# Mutations in a minibinder against an Enterococcus DtxR-type protein

The starting design was a 79-residue minibinder that lay with its first and third helices against a mostly helical face of the target, an HTH dtxR-type domain-containing protein from Enterococcus.

Target sequence: MGTFSAEKEEYLKLISHYQNQNGIARTGHLAKKLSITKSSVTEMLQKLSKENFVKYVPYQGVYLTEKGVRYITYLNKKQMLLSCFLENSLKCSEEEMEGILDELEHIQNEVFFDKLEQYLKEV

Starting binder: MSEEEINKIIMKKLLKMFDEVDDIVPKYEESDDDDDNDKLLKKLIKLKDKLEKIETGGLKRAKKKLKKNLTELIVVISR

Structure prediction before any mutation:
């Protein structure tokens, strides 16, 4: 699987959030949250659907496929590993962690996260 | 025991629980069988119950991420 863009990851995170609250993520909510047009959201959702990350249902919204759930699970793992490292190892405050997590969560290099996981399990 | 030592123990519990999630997700993606999905769902519910019983002074953000992940998987597999 090729490199996944930060923009696509942000869409999947939002879809997961709204899907978890409401069963389906509505395009209007995504457009408002991202401060872009509904047509721009629809264009991205069609790309994600073609790649089988989401199921786009015209006029209703979008939800994650099994592949999308797998990807979001991996994103959640990255965030959990970073949170453990920043808090336990680096002693970051909650306020400091939020900014750092936003910058680091889109790292695509899996070797970094494999090594981070290994390190945390051995401390 | 220091707060740092307690947080390491909690962190290792969370990491172990996430290993179980890492095992479940590929099985769900590949599953065609309702019986297999029921078994996966039972594992997730037990993990969520275990997670709820972990009393964290620290690592609240990490616990929250794992809980969100477990909740989402339970909803999806239950569909």
């Amino acid at each position: 699987m090729g490199t996944f863009s930060a923009e696509k990851e942000e869409y999947l995170k939002l879809i997961s959030h709204y899907q978890n609250q409401n069963g389906i993520a509505r395009t209007g909510h995504l457009a408002k949250k991202l401060s872009i047009t509904k047509s721009s959201v629809t264009e991205m959702l069609q790309k994600l659907s073609k790649e089988n990350f989401v199921k786009y249902v015209p006029y209703q919204g979008v939800y994650l496929t099994e592949k999308g759930v797998r990807y979001i699970t991996y994103l959640n793992k990255k965030q959990m590993l970073l949170s453990c490292f920043l808090e336990n190892s680096l002693k970051c405050s909650e306020e400091e962690m939020e900014g750092i997590l936003d910058e680091l969560e889109h790292i695509q290099n899996e070797v970094f996260f494999d090594k981070l996981e290994q390190y945390l399990k051995e401390v | 025991m220091s707060e740092e030592e307690i947080n390491k123990i909690i962190m290792k519990k969370l990491l172990k629980m996430f290993d179980e999630v890492d095992d479940i997700v590929p099985k769900y993606e590949e599953s065609d069988d309702d019986d297999d999905n029921d078994k996966l769902l039972k594992k997730l519910i037990k993990l969520k119950d275990k997670l709820e019983k972990i009393e964290t002074g620290g690592l609240k953000r990490a616990k929250k991420k794992l809980k969100k992940n477990l909740t989402e998987l339970i909803v999806v597999i239950s569909r």

On helix 1, binder M11, L15 and F18 covered a patch including target M80, C84 and L120, flanked by salt bridges. Helix 3 ran past target Q79, N76 and T73.

All structures and outcomes here are computational predictions, and none came from an assay. Each trial was built on and compared with the template, the best design up to that point.

## Trial 1: L15H and K68F

Binder L15, in helix 1, rested against target L120 and K121, while K68, in helix 3, grazed target H17. With L15H and K68F, predicted affinity diminished sharply. H15 kept the same partners and F68 made only glancing contacts. A polar ring may have suited the patch less than leucine, although neither mutation was tested alone.

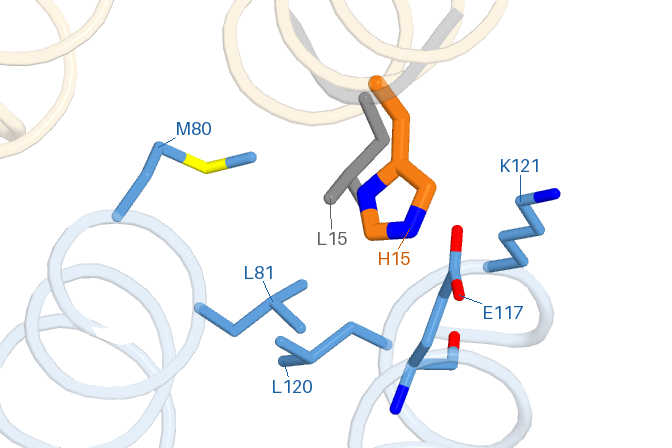
L15H near target L120 and K121, with the old side chain gray, the new one orange and target residues blue. These views use one predicted model apiece and draw its polar contacts as dashes; the text counts only contacts that most of the models share.

## Trial 2: A62K and K68S

A62K replaced a helix 3 alanine lying near target M80, S83 and C84, and K68S shortened the lysine near target H17. Modelled binding went down. The pose shifted, with K62 against target M80 and S68 brushing target N20, suggesting too little room for a long, charged side chain at 62.

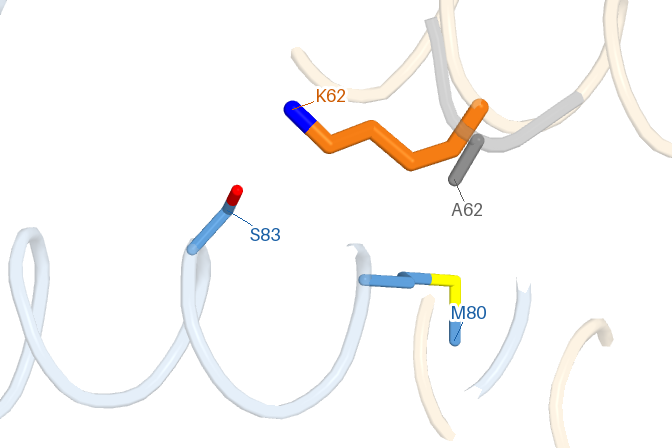
A62K near target M80 and S83, with the old binder laid onto the new pose.

## Trial 3: E72W

Binder E72, in helix 3, hydrogen-bonded to target S16. E72W left computed affinity about unchanged. The tryptophan spread across target S16, N20, L64, V69 and I72, but binder V76 lost target V69. That loss and the missing hydrogen bond may have cancelled the added packing.

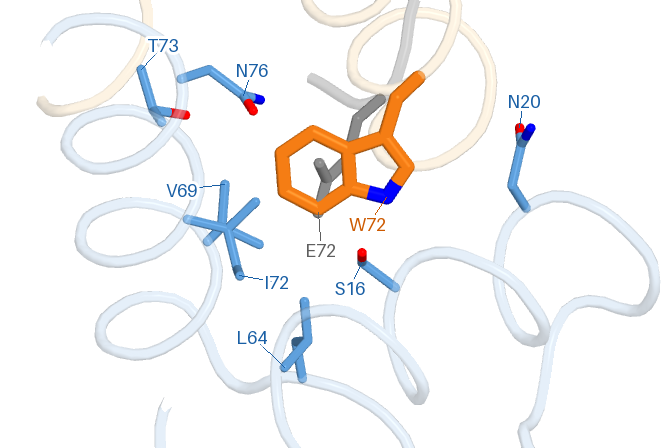
E72W among target S16, N20, L64, V69 and I72.

## Trial 4: V25L and Y28A

In helix 1, V25 touched target R70 and T73, and Y28 touched target E66. V25L with Y28A was predicted to be roughly neutral. Leucine kept valine's partners while alanine made no lasting contact, so the tyrosine probably contributed little.

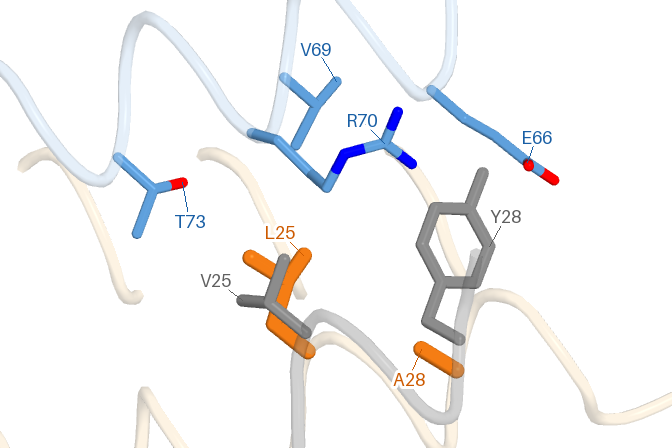
V25L and Y28A near target E66, R70 and T73.

## Trial 5: E29Q and A62L

E29Q neutralized the helix 1 glutamate paired with target R70, and A62L enlarged the alanine near target M80. Predicted affinity fell far below the template's. The binder could not be placed reliably, leaving no contacts to interpret. A lost salt bridge, crowding at 62, or both could have been responsible.

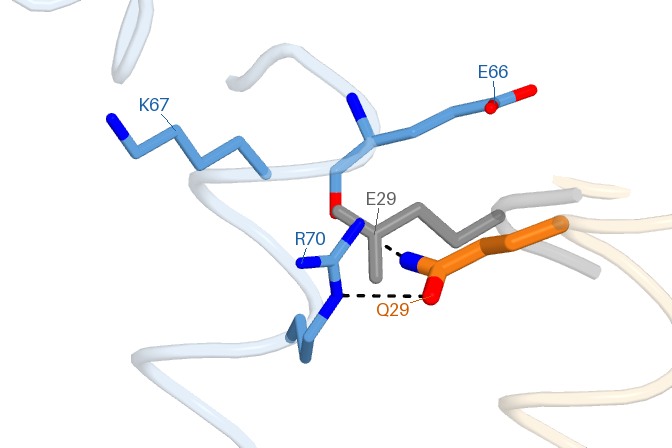
E29Q with target E66, K67 and R70.

## Trial 6: R61Y

Binder R61, in helix 3, formed a salt bridge with target E94 and leaned on target L101. With R61Y, modelled binding was essentially flat. Y61 lay against target E87, M97 and L101, and its backbone bonded to E87 as binder L59 let go. Added packing plausibly offset the lost charge pair.

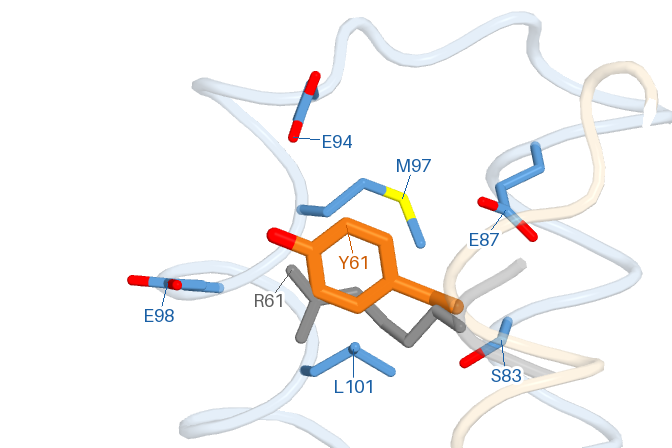
R61Y near target E87, E94, M97 and L101.

## Trial 7: L73M and R79S

L73, in helix 3, lightly touched target V69 and T73, as the terminal R79 did target Y63 and L64. L73M with R79S lowered predicted affinity. M73 settled against target V69, and S79 had no stable partner. These contacts did not explain the decline.

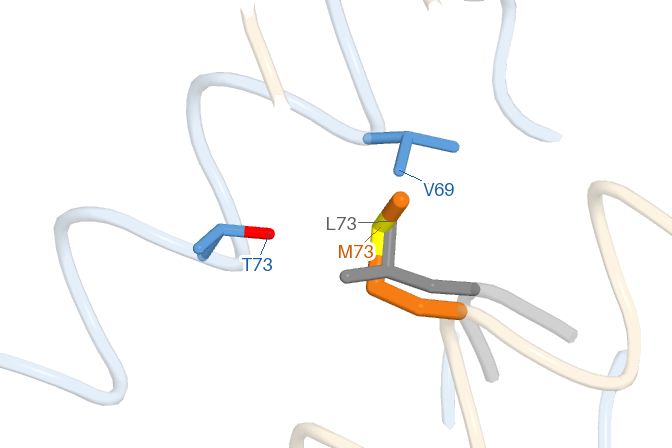
L73M beside target V69 and T73.

## Trial 8: E4Y and N69Q

E4, in helix 1, paired with target K91, and N69, in helix 3, hydrogen-bonded to target T73 and N76. E4Y with N69Q was predicted to be about neutral. Q69 kept both hydrogen-bond partners, while Y4 only skimmed target N88 and K91. The longer amide apparently fitted, and the salt bridge seemed dispensable.

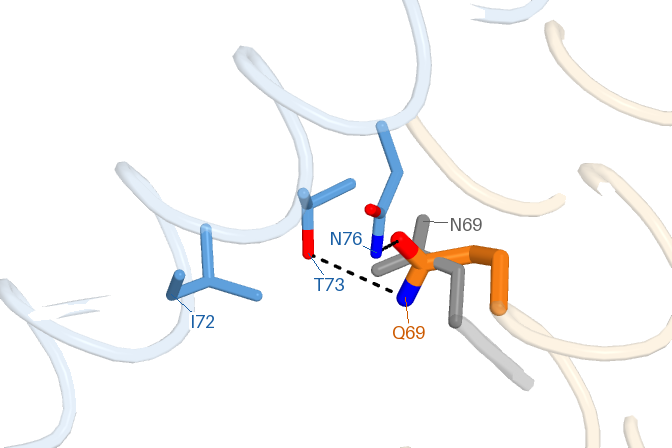
N69Q beside target I72, T73 and N76.

## Trial 9: F18N and N69Q

F18N removed a helix 1 ring lying on target N76, K77 and M80, and N69Q again lengthened the amide facing target T73 and N76. Computed affinity was largely retained. N18 still reached target K77 and M80, and Q69 bonded to the backbone of target T73, perhaps explaining the tolerance.

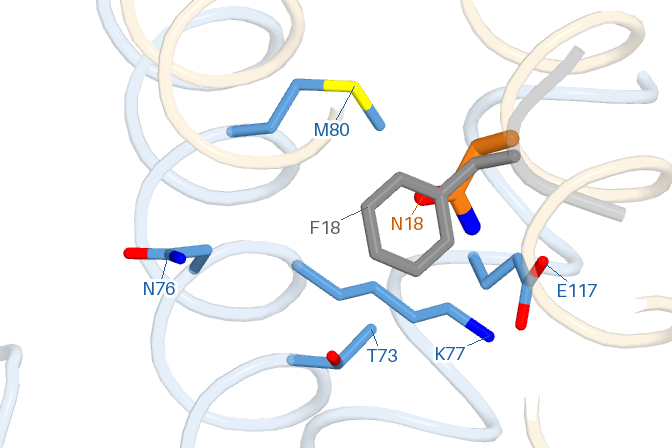
F18N near target N76, K77 and M80.

## Trial 10: L15F and T71E

L15F enlarged the leucine against target L120 and K121, and T71E changed a helix 3 residue with no regular target partner. Predicted binding went down. F15 additionally reached target M80 and L81, and E71 stayed free, but binder D19 lost its salt bridge to target K121. The ring may have disturbed neighboring contacts.

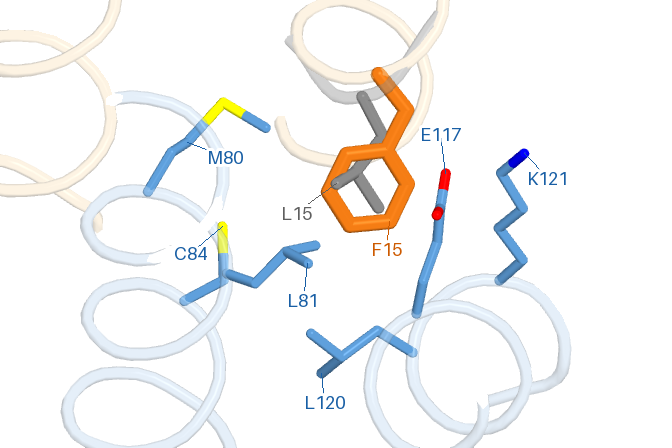
L15F among target M80, L81, L120 and K121.

## Trial 11: N69Y

N69Y replaced the amide bonded to target T73 and N76. It lowered modelled affinity. Y69 touched both residues without hydrogen-bonding to either, and binder L15 lost contact with target K121. One possible cost was placing a hydroxyl at the interface without a partner.

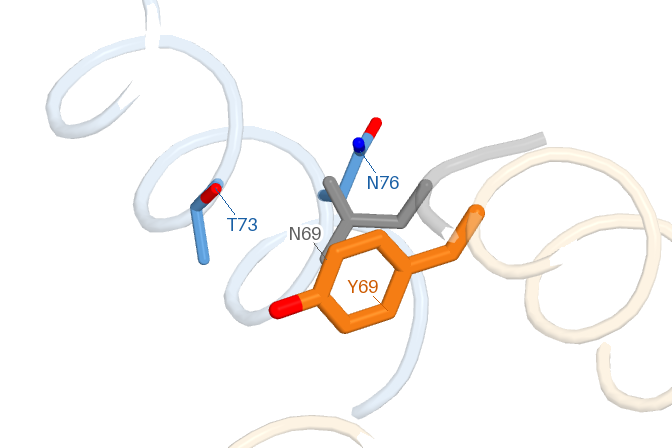
N69Y beside target T73 and N76.

## Trial 12: R61Y and R79I

R61Y again replaced the arginine on target E94 and L101, now with R79I near target Y63 and L64. The pair was predicted to be roughly neutral. Y61 again met target E87, M97 and L101, and I79 made no lasting contact. Binder K60 took up the salt bridge to target E94, possibly compensating.

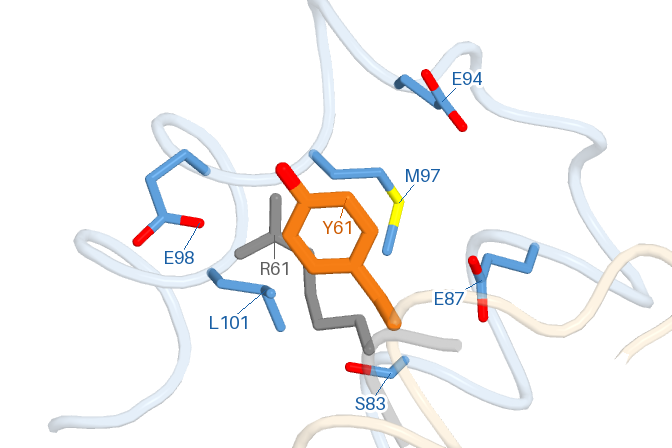
R61Y with target E87, E94, M97 and L101.

## Trial 13: V21L and A62I

V21, in helix 1, grazed target T73, and A62 grazed target M80, S83 and C84. With V21L and A62I, predicted affinity diminished greatly. L21 met target T73 as binder V25 lost it, and I62 pressed on target Q79, M80 and S83. Crowding at 62 would fit all three larger residues tried there, although each came with another mutation.

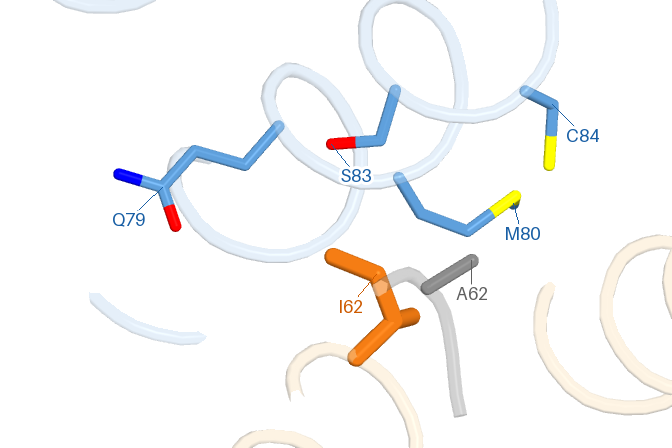
A62I among target Q79, M80, S83 and C84.

## Trial 14: Y28I

Y28I replaced the helix 1 tyrosine resting on target E66. Computed binding stayed about flat. I28 had no persistent target contact, again suggesting that this position mattered little.

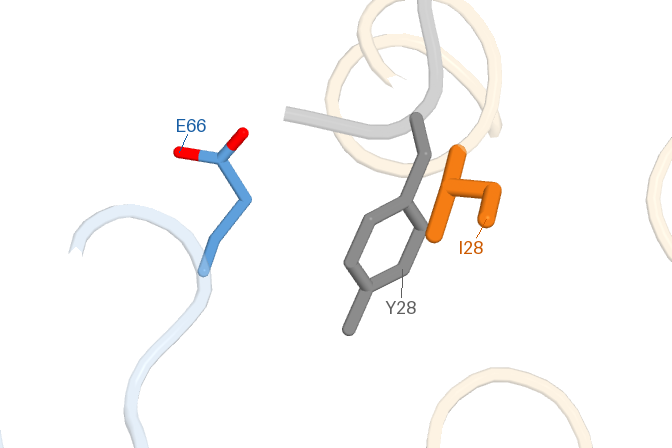
Y28I near target E66.

## Trial 15: N69F

N69F replaced the amide hydrogen-bonded to target T73 and N76 with a phenyl ring. It raised predicted affinity, and this design succeeded the starting one as the template. F69 lay against target I72 as well as T73 and N76. Nonpolar packing apparently outweighed the lost hydrogen bonds. Tyrosine had not engaged target I72, perhaps because its hydroxyl kept the ring from seating the same way.

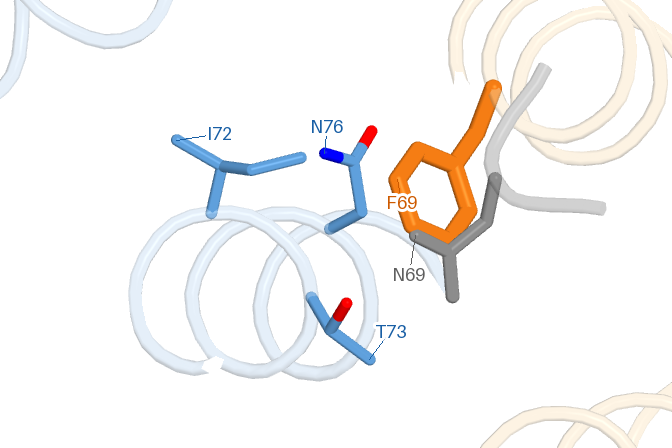
N69F beside target I72, T73 and N76.

## Trial 16: D19F and K68R

D19, in helix 1, paired with target K121 close to the like-charged target E117, and K68 brushed target H17. D19F with K68R was predicted to be detrimental. F19 lay on target K77, E117 and K121, R68 found no stable partner, and binder D22 lost its salt bridge to target K77. This charged patch probably preferred ion pairs to a ring.

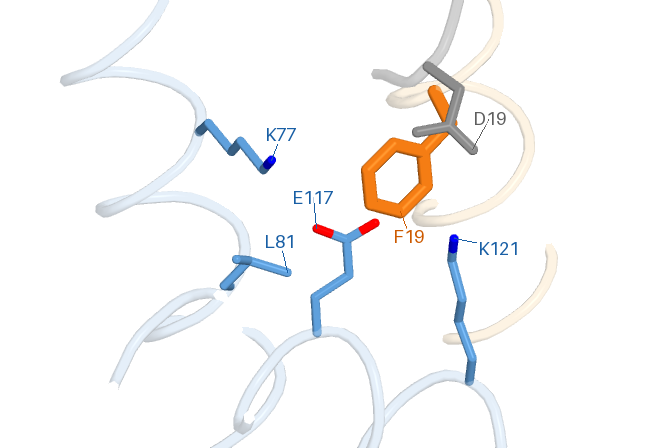
D19F near target K77, E117 and K121.

## Trial 17: K60R and K65V

In the template's helix 3, K60 paired with target E94 and bonded through its backbone to target E87, while K65 touched target Q79. With K60R and K65V, predicted affinity improved, and both joined N69F in the template. R60 only skimmed its former partners, whereas V65 contacted target Q79 and M80. A compact nonpolar residue plausibly suited the methionine, but neither mutation was isolated.

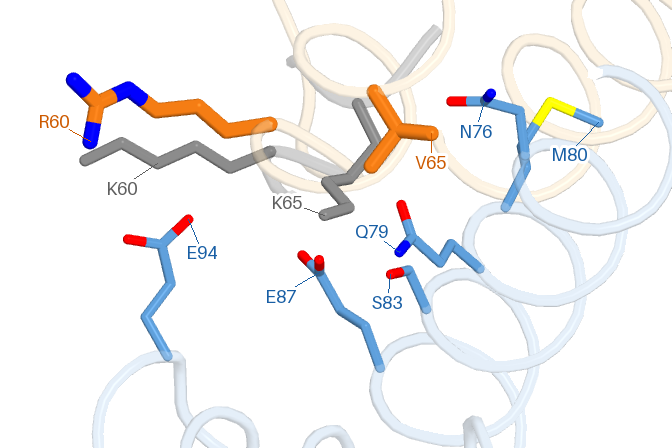
K65V and K60R near target Q79, M80, E87 and E94.

## Trial 18: V65I and L66H

In helix 3, V65 lay against target Q79 and M80, and L66 also touched target M80. With V65I and L66H, modelled binding dropped steeply. I65 merely grazed target M80 and S83, and H66 made no lasting contact. The pair probably disrupted the nonpolar cover over that methionine.

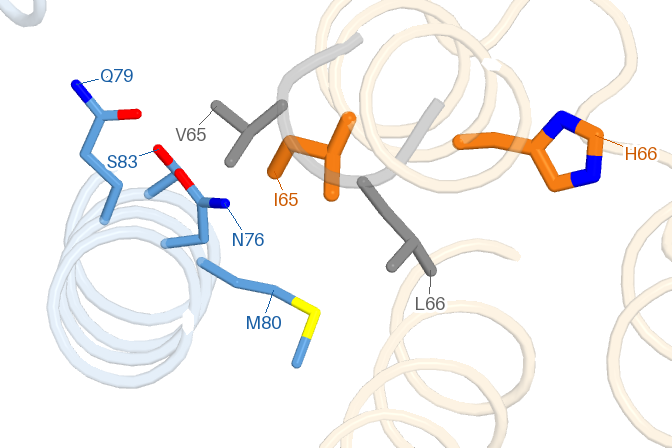
V65I and L66H near target Q79, M80 and S83.

## Trial 19: V25H and L59M

V25 touched target T73, and L59, in the loop before helix 3, held target E87 through packing and a backbone hydrogen bond. V25H with L59M lowered predicted affinity. H25 instead met target V69 and R70, and M59 touched target C84 and E87 without the hydrogen bond. Binder L15 also left target L120 and K121, suggesting that helix 1 sat less well.

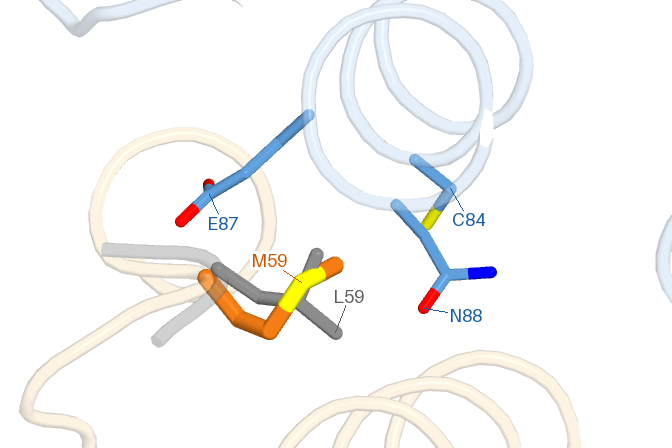
L59M near target C84, E87 and N88.

## The design with K60R, K65V and N69F

The best design came from trial 17 and carried K60R, K65V and N69F. It was predicted to bind far better than the starting design, with a confidently modelled interface.

Final binder: MSEEEINKIIMKKLLKMFDEVDDIVPKYEESDDDDDNDKLLKKLIKLKDKLEKIETGGLRRAKKVLKKFLTELIVVISR

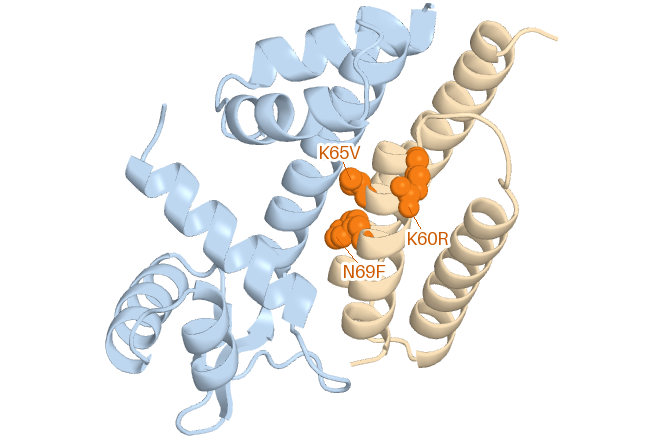
The final complex, with the target pale blue, the binder pale orange and the mutated side chains as orange spheres.

## What the target favored

The predictions favored a nonpolar center, with binder M11 and L15 against target L120, and binder F18, V65 and L66 around target M80. At binder position 69, phenylalanine against target I72, T73 and N76 did better than either amide, while tyrosine did worse. Valine at 65 was favored together with arginine at 60. Around this center, acidic binder residues at 19, 22 and 29 paired with target K121, K77 and R70.

The predictions argued against enlarging binder A62, putting rings at 15 or 19, or placing histidine at 66, although each warning rested on paired mutations. Binder positions 4, 18, 28, 61 and 72 tolerated the substitutions tried without a clear gain, and a larger side chain that touched more of the target did not reliably improve predicted binding.